User: The target is a methylated-DNA--[protein]-cysteine S-methyltransferase from Bacillota.

Target sequence: MSRRPFTPERLNARYVFTPWGWGWLLASPRGLWAFSWPWGSREEAAAGLERALKNGPCSPGFEKNRILEQAAEALLAFFQGFPQQLEEVPLEAGRFTPWQRRVYGVVRAIPPGETRSYGRVAEECGKPGGARAVGQALAANPLPLFIPCHRVVYGDGRLGGYGCGGPGLKECLLSLERRERG

Starting nanobody, numbered sequentially: QVQLVESGGGLVQAGGSLRLSCAVSGRLSSSYAMGWFRQAPGKEREFVATISSSDDGTLYADSVKGRFTISRDTAKNMVFLQMNSLKIEDTALYYCAVFDFIPGGSGSPPRLKIYWGQGTQVTVSS

Advisor: Every structure and outcome here is a computed prediction, not a laboratory measurement.

User: Are S52N, S54G, F99L and R111K together expected to increase affinity?

Advisor: No, a decrease is expected. Binder F99 originally rests against target P19 and W20, which a smaller leucine may cover less well. The candidate has no reliable placement, so that is only an inference.

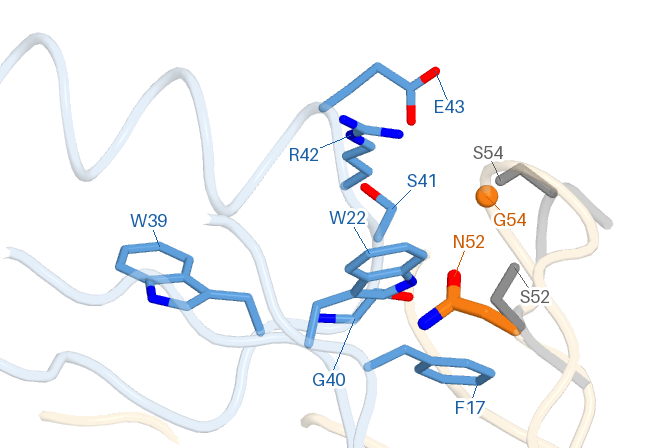
S52N and S54G are overlaid on the earlier pose near target F17 and W22, with old side chains gray, new ones orange and target residues blue. In every panel, a dashed line is a polar contact in that particular model; the text goes by what most predictions agree on, which may be fewer bonds.

User: Do S31E, L59H, F101N and S108M reduce binding?

Advisor: Yes, predicted binding falls sharply, and the pose is uncertain. Binder F101 spans target W20, G21 and P38 through G40, a surface asparagine probably cannot fill. S31E also puts a negative charge where serine hydrogen-bonds to target E44.

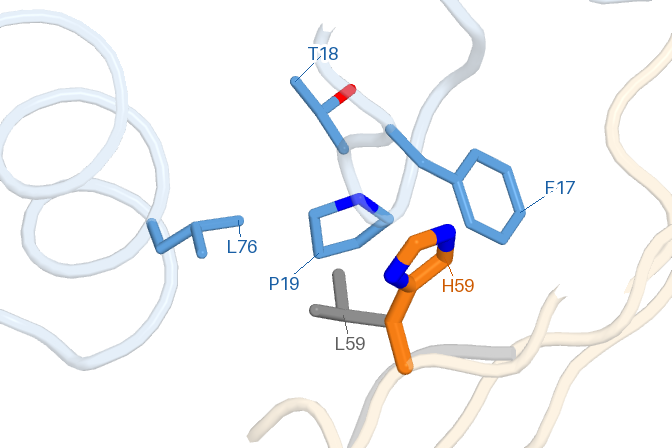
L59H is overlaid on the earlier pose beside target F17, P19 and L76.

User: Do S53V, L59I, G107S and L112F weaken the interaction?

Advisor: Yes, the modelled interaction is much weaker, with no dependable pose. Binder L112 fits against target W20 and P38, where phenylalanine may be too bulky.

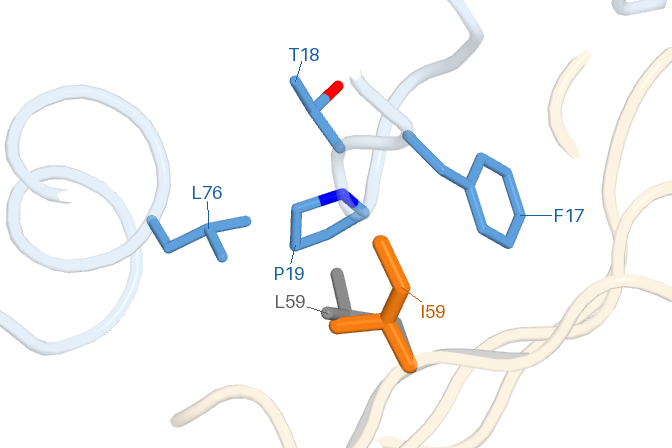
L59I is overlaid on the earlier pose near target F17, T18 and P19.

User: Do S31D, I51F, P109V and L112I reduce affinity?

Advisor: Yes, predicted affinity drops steeply, and docking is unresolved. Aspartate could repel target E44, while losing binder P109 may loosen the CDR3 loop where it meets target W37 and W39.

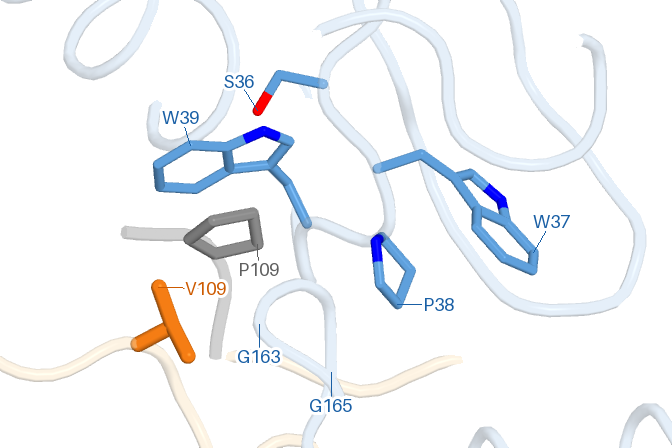
P109V is overlaid on the earlier pose beside target W37 and W39.

User: Does the candidate with Y32Q, S52I, S106Q and R111H retain less affinity than the working design?

Advisor: Yes, far less is predicted. Binder S52 originally meets target F17, and R111 meets target G165. With no trustworthy new pose, the contacts don't explain the loss.

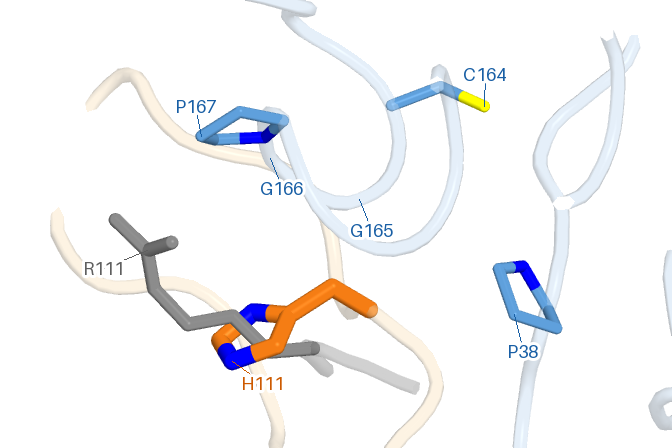
R111H is shown near target C164, G165 and G166.

User: Are D56G and L112I likely to strengthen binding?

Advisor: No, they probably weaken it. Binder I112 keeps the backbone hydrogen bond to target G165 and reaches L169, but gives up W20. Binder P109 also loses target W37, so reduced tryptophan contact may be the cost. Position 56 stays clear of the target.

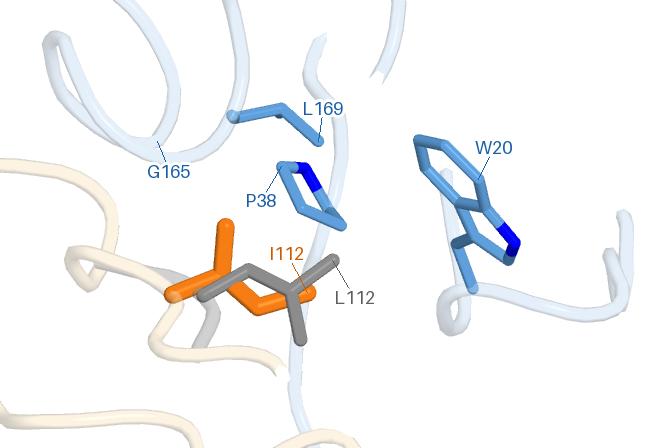
L112I is shown among target W20, P38, G165 and L169.

User: Should L59I, F99N, L112K and I114V increase affinity?

Advisor: No, a large decrease is expected, and the placement is unreliable. Binder F99, L112 and I114 all originally touch target W20. Polar, charged or smaller replacements probably suit that greasy ring poorly.

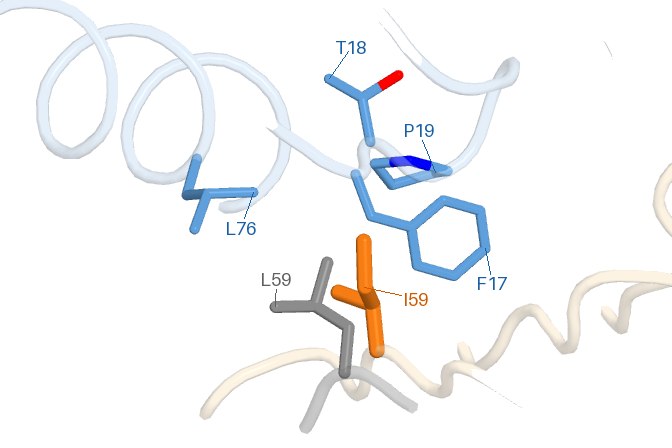
L59I is shown beside target F17, P19 and L76.

User: Do Y32L, L59A, S108E and R111L reduce binding?

Advisor: Yes, greatly, according to the prediction, which settles on no clear pose. Alanine is probably too short to replace binder L59 against target F17, T18, P19 and L76.

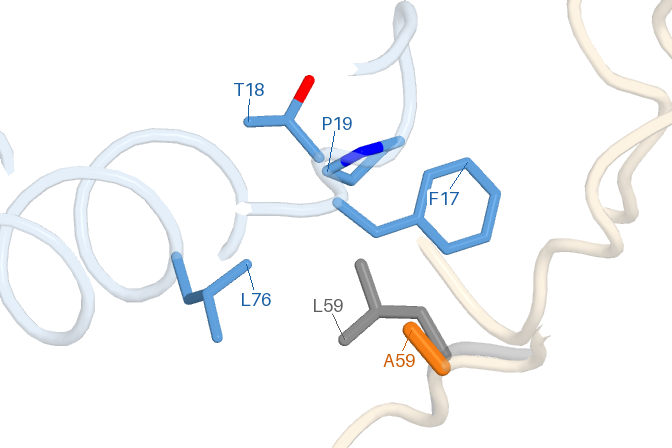
L59A is overlaid on the earlier pose near target F17, P19 and L76.

User: Do A33I, S108G, P110S and L112I weaken the interaction?

Advisor: No, it is predicted to tighten, and this becomes the working design. Binder I33 reaches target F17, which alanine did not. Binder S110 trades proline's packing for a backbone hydrogen bond to target P38, plausibly because serine has the amide hydrogen proline lacks. Binder I112 leaves target W20 and the G165 bond for L169, while the backbone of binder G107 bonds to target R51. L112I also appears in weaker candidates, so the credit belongs to the combination.

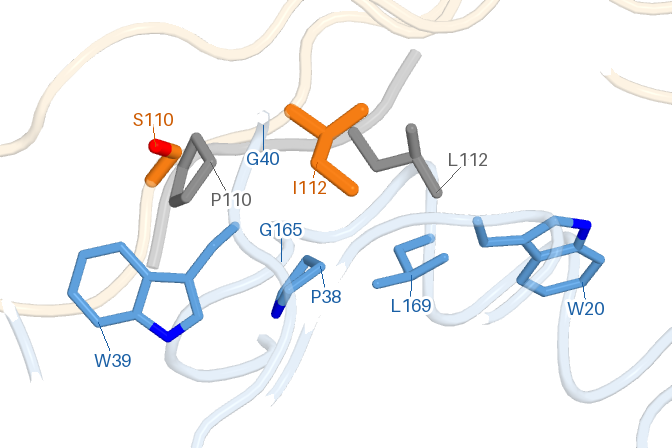
L112I and P110S are shown near target W20, P38, W39 and L169.

User: Do T50R and G107V reduce affinity?

Advisor: Yes, computed affinity falls a long way, and the pose becomes doubtful. Arginine may crowd target P19, where binder T50 sits. Valine could restrict the backbone shape that lets binder G107 bond to target R51.

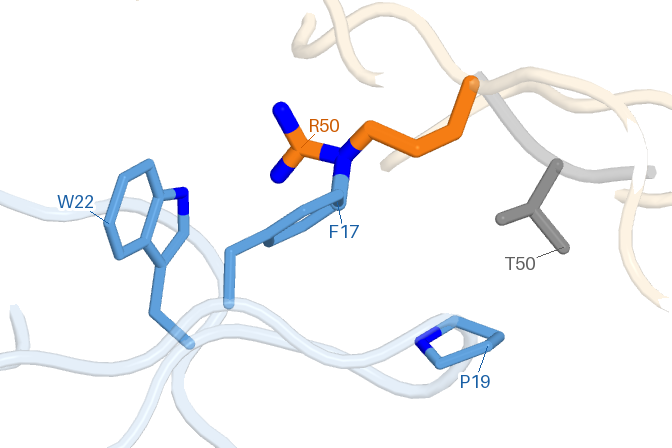
T50R is shown near target F17, P19 and W22.

User: Does the candidate with S31P, D55Y, L59M and R111Y retain less affinity?

Advisor: Yes, it is predicted to retain much less. Binder P31 lacks serine's hydrogen bond to target E44. As the pose shifts, binder Y55 finds target F17 and M59 reaches target F79 and L176, but binder F47 and T50 lose target P19. The new contacts apparently don't compensate.

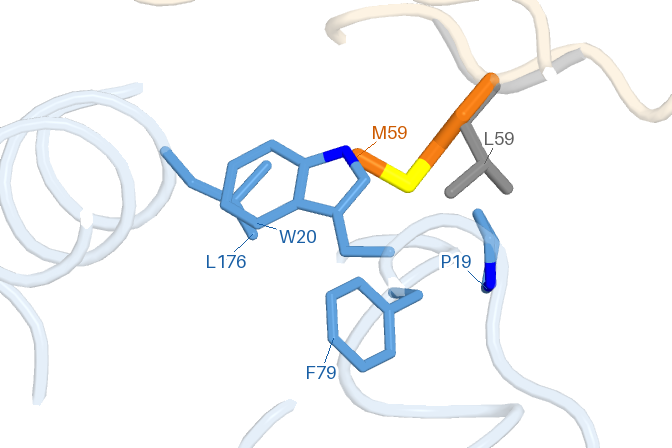
L59M is shown near target P19, W20, F79 and L176, with the old binder overlaid on the new pose.

User: Are S54T and S110Y likely to strengthen binding?

Advisor: No, they probably weaken it greatly. Binder Y110 leans on target W39 but loses the backbone bond to P38, and binder position 54 loses target S41. The pose shifts, perhaps to accommodate the ring.

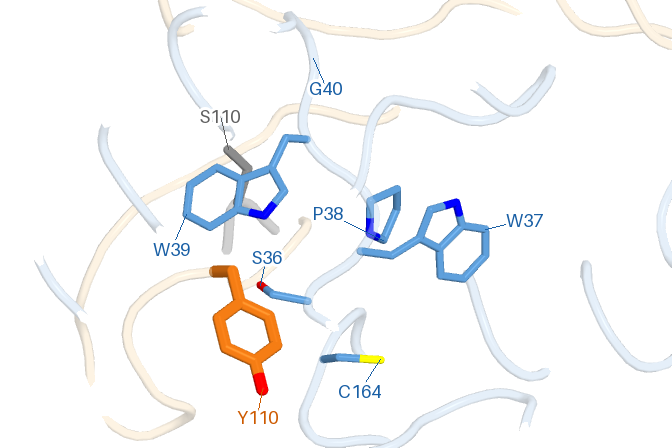
S110Y is shown beside target P38, W39 and G40.

User: Are D56G and G104R expected to increase affinity?

Advisor: Yes, a large increase is expected, and both are carried forward. Binder R104 hydrogen-bonds to the backbone of target G163, which glycine did not reach, while position 56 still makes no lasting contact. The pose shifts: framework F37 moves from target W20 to C172, and the backbone of framework R45 bonds to target S175. Arginine's long reach plausibly adds an anchor, though neither mutation is tried alone.

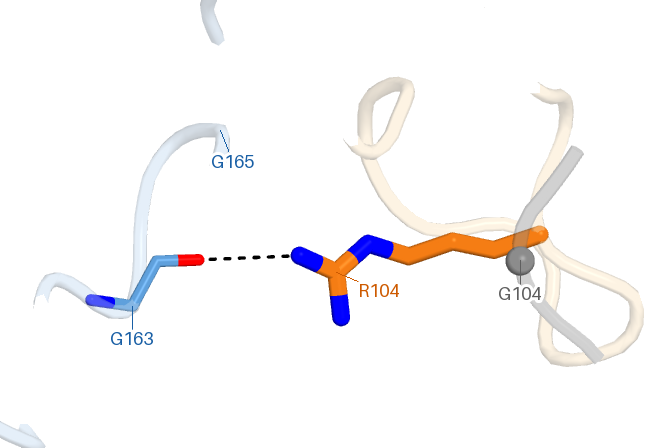
G104R is shown near target G163 and G165.

User: Do G57P and K113I reduce binding?

Advisor: No, predicted binding increases, and both join the working design. Binder P57 now nestles against target P19, adding nonpolar contact and perhaps stiffening CDR2. Position 113 stays off the target, so any contribution there is probably indirect.

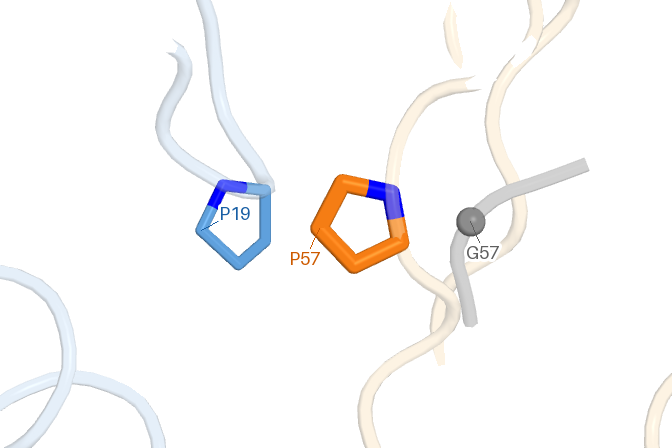
G57P is shown beside target P19.

User: Do I33T, R104G, S106G and I112L weaken the interaction?

Advisor: Yes, the predicted weakening is severe. Binder position 33 loses target W20, its partner in the current pose, and G104 loses the bond to target G163. Binder L112 keeps target L169 but loses P38 and G165, and binder P57 leaves target P19. Several anchors go at once, so none can be singled out.

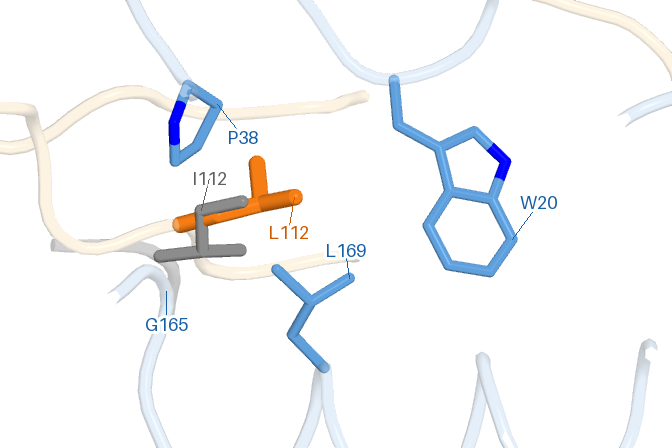
I112L is shown among target W20, P38, G165 and L169.

User: Do L59M, F101L, G107K and I114W reduce affinity?

Advisor: Yes, modelled affinity decreases, and the nanobody docks differently. Binder L101 meets target Q80 instead of the patch around W20 and W39. Binder W114 moves from target G168 and C172 to F17 through P19, and K107 lacks the bond to target R51. The altered sizes may no longer fit the previous site.

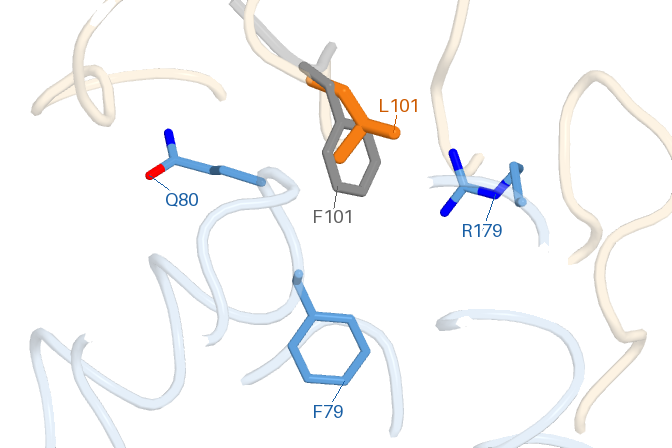
F101L is shown near target F79 and Q80, with the old binder overlaid on the new pose.

User: Does the candidate with L59T and S110F retain less affinity?

Advisor: Yes, far less is predicted. Binder T59 trades target F79 for F17. Binder F110 keeps the backbone bond to target P38 and gains contacts with G165, W39 and E44, but loses serine's bond to G40. Binder I112 also stops packing against target G165, suggesting that the ring disturbs the loop's fit.

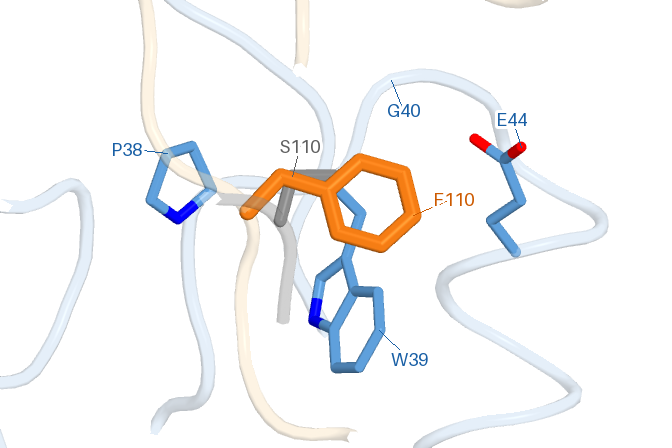
S110F is shown near target P38, W39, G40 and E44.

User: Are S31R and G56T likely to strengthen binding?

Advisor: No, they probably weaken it greatly. Binder R31 still touches target G40 but loses serine's hydrogen bond to it. Binder T50, P57 and P109 lose target W20, P19 and W37 respectively, so the larger side chains may unseat the loops.

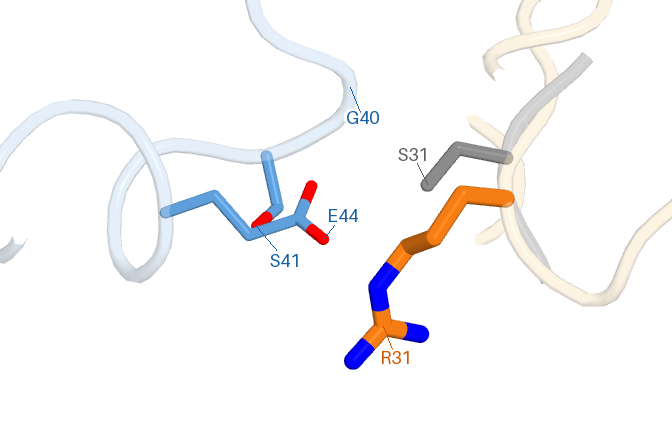
S31R is shown near target G40, S41 and E44.

User: Which design is best overall, and what does this target want?

Advisor: The best carries A33I, D56G, G57P, G104R, S108G, P110S, L112I and K113I. It has a confidently modelled interface and is predicted to bind far better than the start.

Final sequence: QVQLVESGGGLVQAGGSLRLSCAVSGRLSSSYIMGWFRQAPGKEREFVATISSSDGPTLYADSVKGRFTISRDTAKNMVFLQMNSLKIEDTALYYCAVFDFIPRGSGGPSRIIIYWGQGTQVTVSS

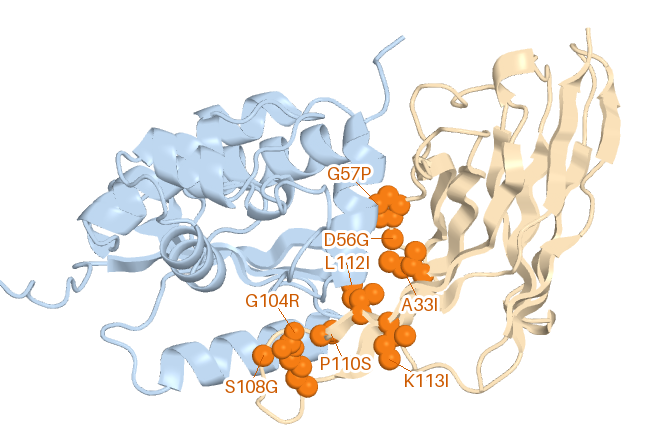
The final complex shows the target in pale blue, the binder in pale orange and the changed side chains as orange spheres.

The predictions favor nonpolar cover around target W20, from binder I33, F47, F99 and F101. They also favor binder P57 and L59 against target P19, P109 against target W37 through W39, and I112 and I114 along the target helix bearing L169 and C172.

The favored polar anchors mostly grip the target's backbone: small serines at binder 31 and 110 reach G40, and a long arginine at 104 reaches G163. Binder G107 bonds to target R51, and framework E44 forms a salt bridge with target R178.

The predictions disfavor replacing S31, putting an aromatic ring at 110, enlarging G107, or shrinking F99 and F101 or making them polar. Every mutation is tried in combination, so these preferences are inferences.